Minibinder mutations against a Paucidesulfovibrio Hpt domain

A histidine, the residue that Hpt domains typically use to relay a phosphoryl group, marks one edge of the site on this target, an Hpt domain-containing protein from Paucidesulfovibrio. The rest of the site is mostly helical, mixing hydrophobic and acidic side chains with a pair of arginines. Every structure and outcome here was computed, and none rests on a binding measurement.

Target sequence: MGQRVDFDPDALMQNLEYDRELLCELLQAYVEDAPIRLAALTSSVENDEPGGVVTAAHSLKGMSSVIRVNGLEQQALELEMAGRDGDMDKIRTLFSTFQHDLERVLVQAREYLATN

Starting binder, 67 residues: SEEELQALIEEFRFEFNALKALVKGLQESGLGPKRFKIFEETVDFVKGNMSPKQFKAFMARVEKEAQ

Predicted complex (target, then binder):
């Protein structure tokens, strides 16, 4: 297991030139949409649908890049590539870690929104 | 059609909302280089994932709703 994947509000704030209103708007959009994309990814994994994995992982990769969670971005890229290969065994292995890390990041993002 | 545009927005819901916030910032006071980079990356992402006609309609709705 590599380095722990966490939401880094200081990194995001720096990239947004300390615009807290924009940060909160982006985070709100993320916490609302990321669970929907994770559910789509989960369904595609459970139904052995590598095309659905590509679509959902591609979306999650873009979203994670915007909020500067590079670990999730990299995991989503690996899921996307495995989906293009049709490699469901690799997808299941990658998905377990991704789901766990995304859920942790969502808790952290929601906690930030609750206190800011 | 409106139905097709709404489906496109739902597929790219995060980007749609992110772009509304970024466009509002651009229109009000401009964006510094880091925020503008995020704006450009997000625009490039959606542009690369839809037809030119879809992209035009998508961004027109972003701009309309950012006002």
């Amino acid at each position: 297991m590599g380095q722990r994947v966490d939401f880094d509000p200081d990194a995001l704030m720096q990239n947004l030139e300390y615009d807290r209103e924009l940060l909160c708007e982006l985070l709100q959009a993320y916490v609302e949409d990321a669970p929907i994309r994770l559910a789509a990814l989960t369904s595609s994994v459970e139904n052995d649908e590598p095309g659905g994995v590509v679509t959902a992982a591609h979306s999650l990769k873009g979203m994670s890049s915007v909020i500067r969670v590079n670990g999730l971005e990299q995991q989503a890229l690996e899921l996307e590539m495995a989906g293009r290969d049709g490699d469901m065994d690799k997808i299941r292995t990658l998905f377990s870690t991704f789901q766990h890390d995304l859920e942790r990041v969502l808790v952290q993002a929601r906690e930030y929104l609750a206190t800011n | 059609s409106e139905e097709e545009l709404q489906a496109l927005i739902e597929e790219f819901r995060f980007e749609f909302n992110a772009l509304k916030a970024l466009v509002k910032g651009l229109q009000e006071s401009g964006l510094g280089p880091k925020r503008f980079k995020i704006f450009e990356e997000t625009v490039d992402f959606v542009k690369g994932n839809m037809s030119p006609k879809q992209f035009k309609a998508f961004m027109a709705r972003v701009e309309k709703e950012a006002q």

Each round mutated the best design so far and was compared with it.

Round 1. T42D was predicted to impair binding severely. The binder's T42, in helix 3, had only grazed target V66, and the variant could not be placed reliably on the target. A carboxylate beside this hydrophobic surface may have lost water without gaining a partner.

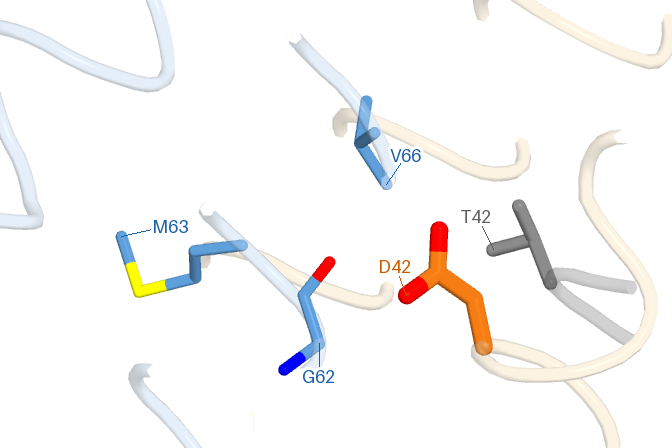
T42D near target G62, M63 and V66, with the old side chain in gray, the new one in orange and target residues in blue. These views use one predicted model apiece and draw its polar contacts as dashes; some don't hold up in repeat predictions, and the text doesn't count them.

Round 2. A21E came out far behind in the prediction. The small alanine in binder helix 2 had rested against target E25, and with glutamate no convincing complex formed. Extra bulk and repulsion between the two acids were both plausible causes.

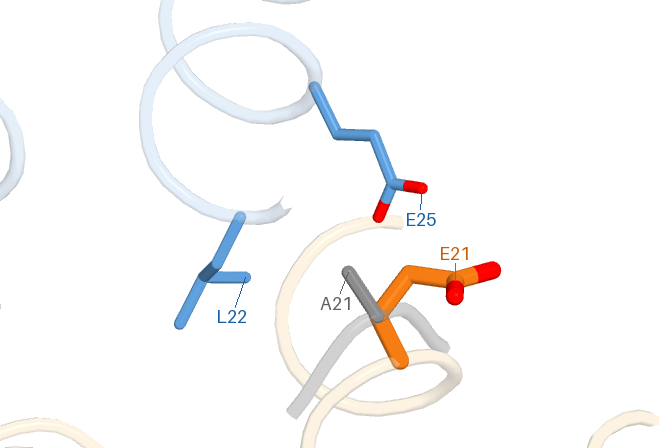
A21E beside target L22 and E25.

Round 3. R35Y left predicted binding about the same and was not kept. In binder helix 3, R35 had lain against target L16 and L22 and formed salt bridges with E17 and D19. Tyrosine instead hydrogen-bonded to the backbone of target L12 and packed against L12, D19, L22 and L26. The binder shifted, and its G32 and K34 lost their backbone hydrogen bonds to target E17. The new contacts apparently made up for the old.

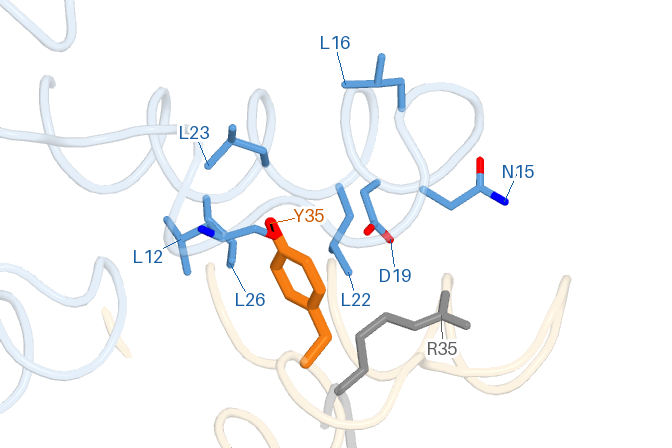
R35Y among target L12, L16, D19, L22 and L26.

Round 4. With R35M, the design fell far behind in the prediction, and its placement became uncertain. Methionine could supply neither arginine's salt bridges to target E17 and D19 nor tyrosine's hydrogen bond. This suggested that the position needed a polar anchor as well as packing.

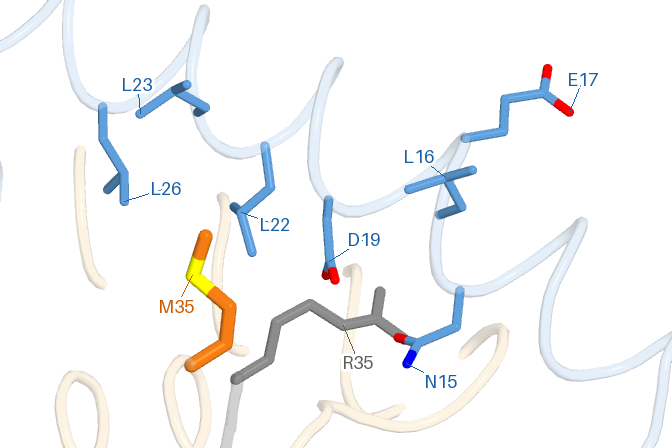
R35M near target L16, E17, D19 and L22.

Round 5. A18I+N49A was predicted to impair binding greatly, leaving no dependable model of the complex. The binder's A18, in helix 2, had brushed target L26, while N49, in helix 3, had hydrogen-bonded to target H58. Crowding by isoleucine or loss of that bond could have been responsible, and the two were not tested apart.

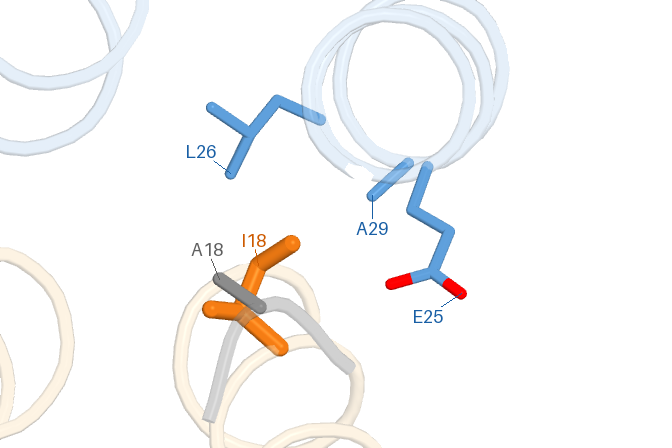
A18I near target E25, L26 and A29.

Round 6. F14W+E41L came out well behind in the prediction. From binder helix 2, F14 had covered target A29, Y30, D33, M63 and V66, and from helix 3, E41 had paired with target R68. The variant had no trustworthy bound arrangement. Tryptophan may have been too large, and leucine could not form the salt bridge, but their separate effects remained unknown.

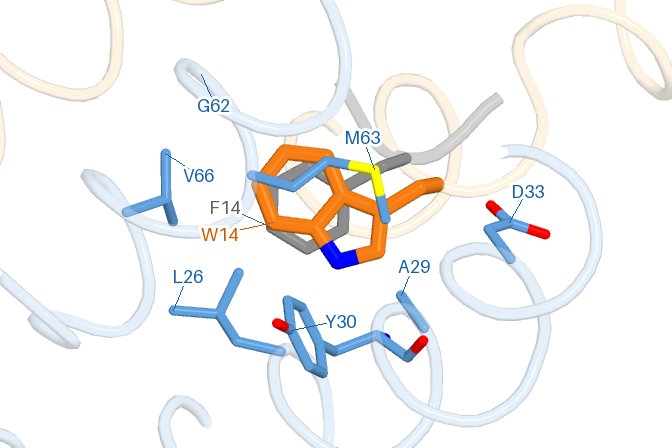
F14W among target A29, Y30, D33, M63 and V66.

Round 7. For F14I+P33E, the prediction was a large impairment of binding, with no clear docking position. Isoleucine replaced the binder's broadly packed aromatic ring with a shorter, branched group. P33, in binder helix 3, had made only glancing contact with target E17, so glutamate there risked repulsion. Either mutation might have done the damage.

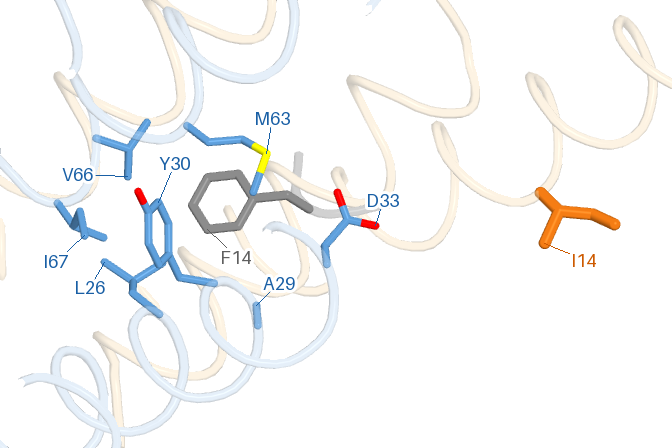
F14I laid onto the earlier design's pose, with target A29, Y30, M63 and V66.

Round 8. E41R came out behind in the prediction. The binder's salt bridge to target R68 gave way to two positive charges close together, and binder I38 also lost its packing against R68. The charge reversal was the likely cause.

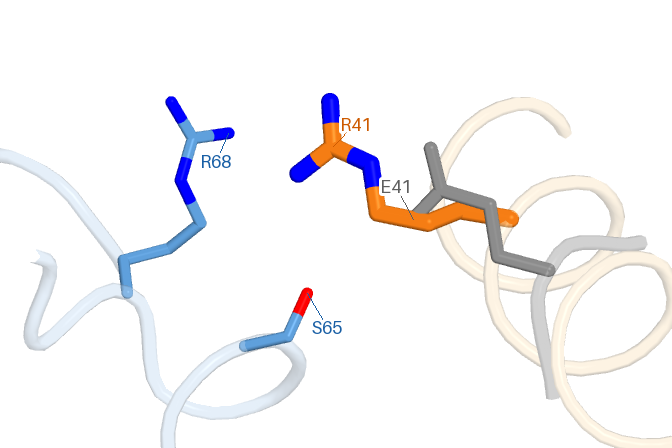
E41R beside target S65 and R68.

Round 9. N49D was predicted to improve binding and became the best design so far. Aspartate kept the hydrogen bond to target H58 and also packed against it. Elsewhere, binder R13 gained a salt bridge to target D33, while binder R35 lost contact with target L16. A carboxylate is a strong hydrogen-bond acceptor and may have suited the histidine better than an amide did.

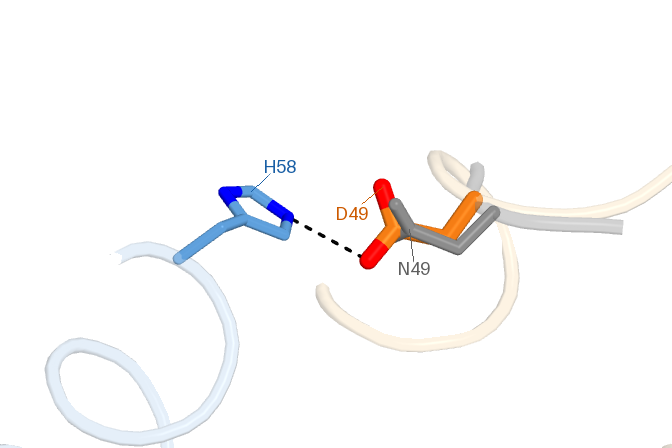
N49D beside target H58.

Round 10. A21E, now made on the N49D design, again came out far behind in the prediction and could not be positioned with confidence. As before, a larger, acidic side chain opposite target E25 seemed a poor substitute for the binder's alanine.

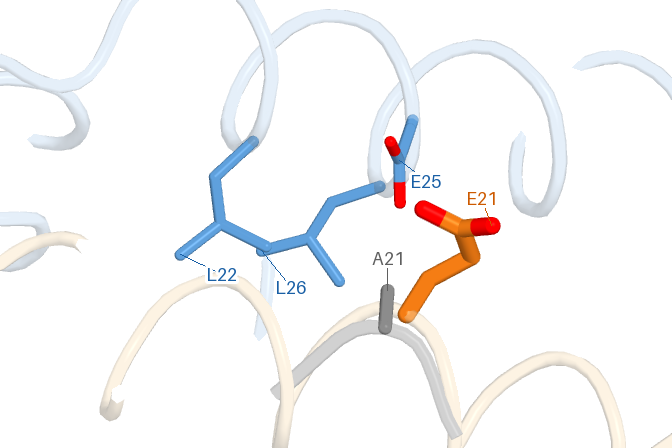
A21E laid onto the earlier design's pose, with target L22, E25 and L26.

Round 11. F45H was predicted to impair binding. In binder helix 3, phenylalanine had lain across target H58 and G62, whereas histidine reached only H58. Binder R13 lost its salt bridge to target D33, although binder R35 regained target L16. The smaller, more polar ring probably covered the flat surface at the glycine less well.

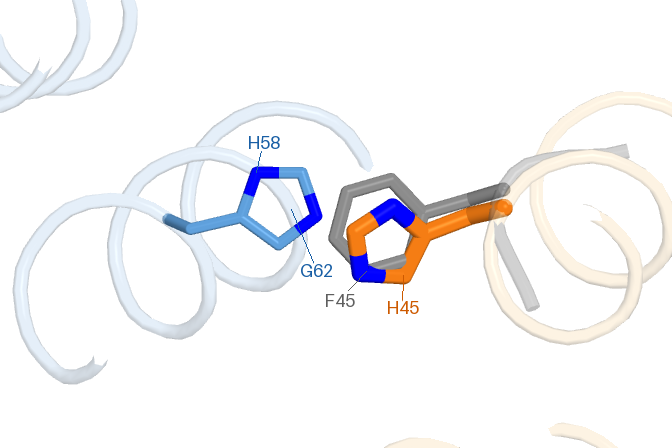
F45H against target H58 and G62.

Round 12. K34D made no real difference to predicted binding and was dropped. In the N49D design, this lysine in binder helix 3 had no consistent target contact. Aspartate packed against target N15 and made a backbone hydrogen bond to target E17, but also brought its charge near that glutamate. The gain and the repulsion may have cancelled.

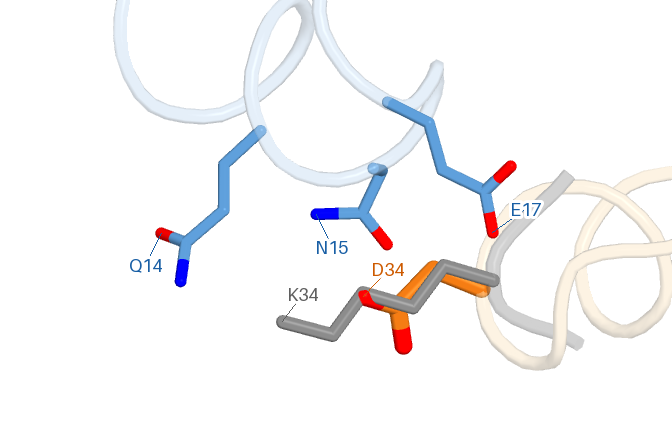
K34D near target Q14, N15 and E17.

Round 13. F12N+K34D finished roughly level in the prediction and was not kept either. F12, in a binder loop, had no lasting target contact, and asparagine merely skimmed target R37. Binder D34 behaved much as before, now also packing against target E17, and the bridge from binder R13 to target D33 disappeared. Adding F12N thus seemed to matter little.

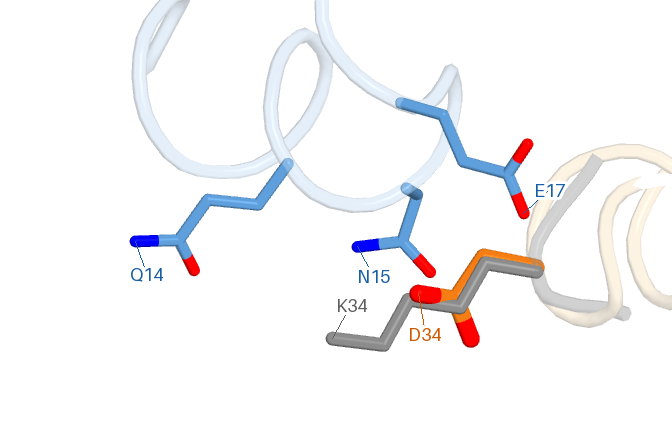
K34D, from the double mutant, near target Q14, N15 and E17.

Round 14. E41I was predicted to impair binding sharply, and no reliable complex emerged. As with arginine, the binder lost its salt bridge to target R68, which pointed to the value of an acid here. The contacts did not explain why isoleucine fared even worse than a like charge.

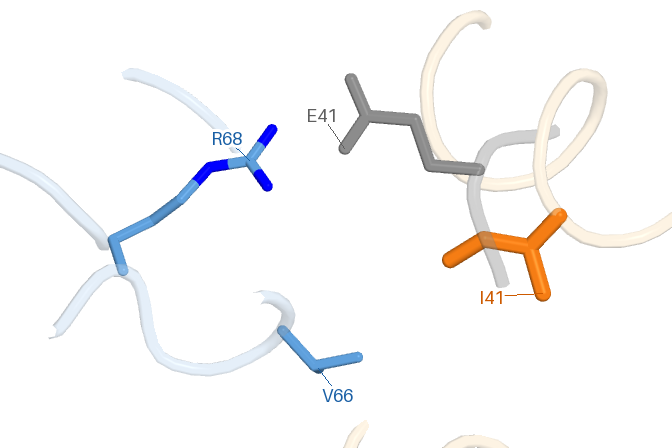
E41I laid onto the earlier design's pose, with target V66 and R68.

Round 15. F14S put the design far behind in the prediction, without a credible binding position. Serine was presumably too small and polar to cover the patch around target Y30, M63 and V66. As a single mutation, it gave the clearest evidence that the modelled interface depended on the binder's F14.

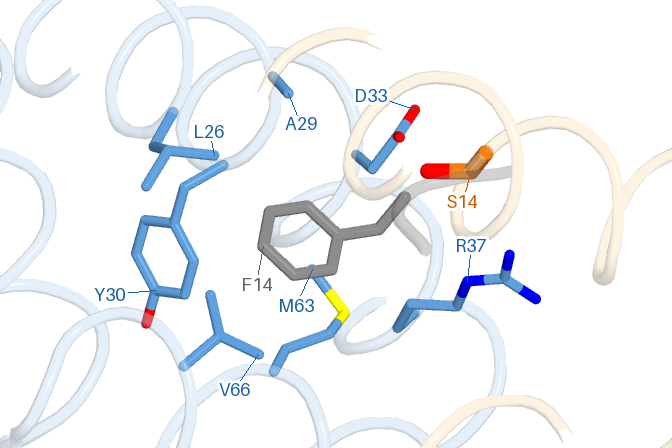
F14S laid onto the earlier design's pose, with target A29, Y30, M63 and V66.

Round 16. G25R was predicted to improve binding greatly and joined N49D in the best design so far. The glycine in binder helix 2 had made no stable contact. Arginine formed salt bridges with target D19, E21 and E25 and packed against target D19 and L22, though binder R13 lost its bridge to target D33. A long, positive side chain reaching this acidic cluster probably explained the gain, and replacing glycine may also have steadied the helix.

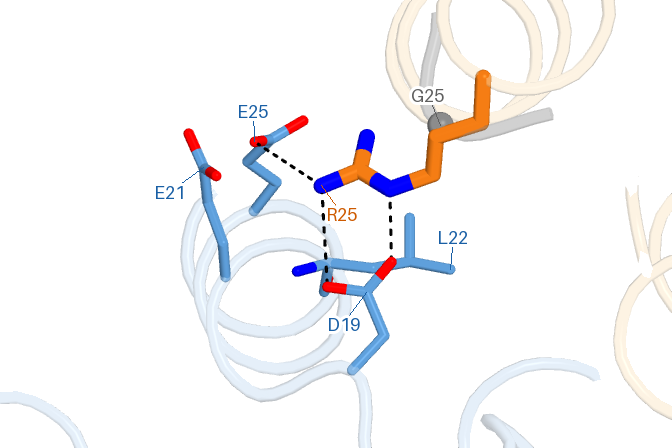
G25R among target D19, E21, L22 and E25.

Round 17. L22F+S51T came out ahead in the prediction, and both mutations were kept. In binder helix 2, leucine had touched target L22, and phenylalanine extended that packing to target L26. Loop position 51 of the binder had no persistent target contact before or after, and a backbone hydrogen bond from binder E11 to target R37 was lost. The wider hydrophobic contact was the likelier source of the gain, but neither mutation was tested alone.

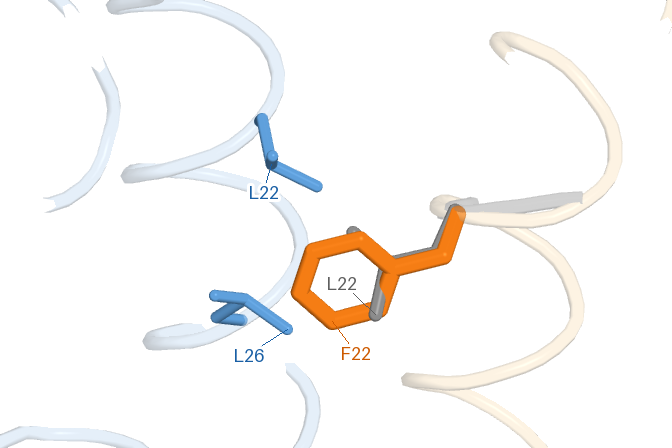
L22F against target L22 and L26.

The best design overall carried L22F+G25R+N49D+S51T. It came out far ahead of the starting binder in the prediction, with a confidently modelled interface.

Final sequence: SEEELQALIEEFRFEFNALKAFVKRLQESGLGPKRFKIFEETVDFVKGDMTPKQFKAFMARVEKEAQ

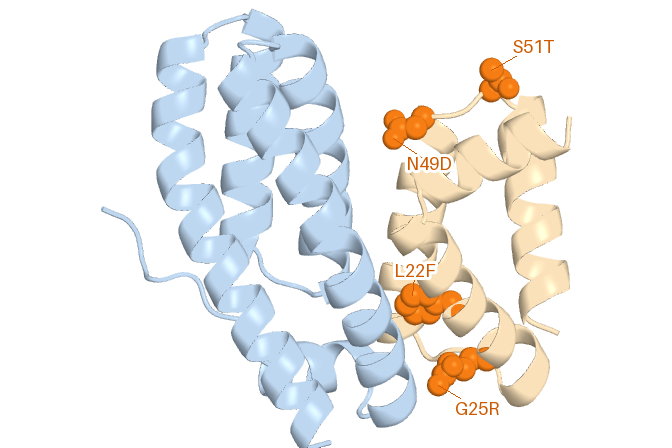
The final complex, with the target in pale blue, the binder in pale orange and the side chains that differ from the start as orange spheres.

For this target, the predictions favored hydrophobic packing bordered by matched charges. Phenylalanine suited binder position 14, over target A29, Y30, M63 and V66, and position 45, over target H58 and G62. It probably also helped at position 22, against target L22 and L26. The acidic cluster of target D19, E21 and E25 favored arginine at binder position 25. Position 35 accepted arginine, bridging to target E17 and D19, or tyrosine with a different set of contacts. Acids were preferred at binder position 41, facing target R68, and position 49, facing target H58.

The predictions argued against acids at binder positions 21 and 42, with alanine best left at 21. They also disfavored serine at 14, histidine at 45, methionine at 35, and arginine or isoleucine at 41.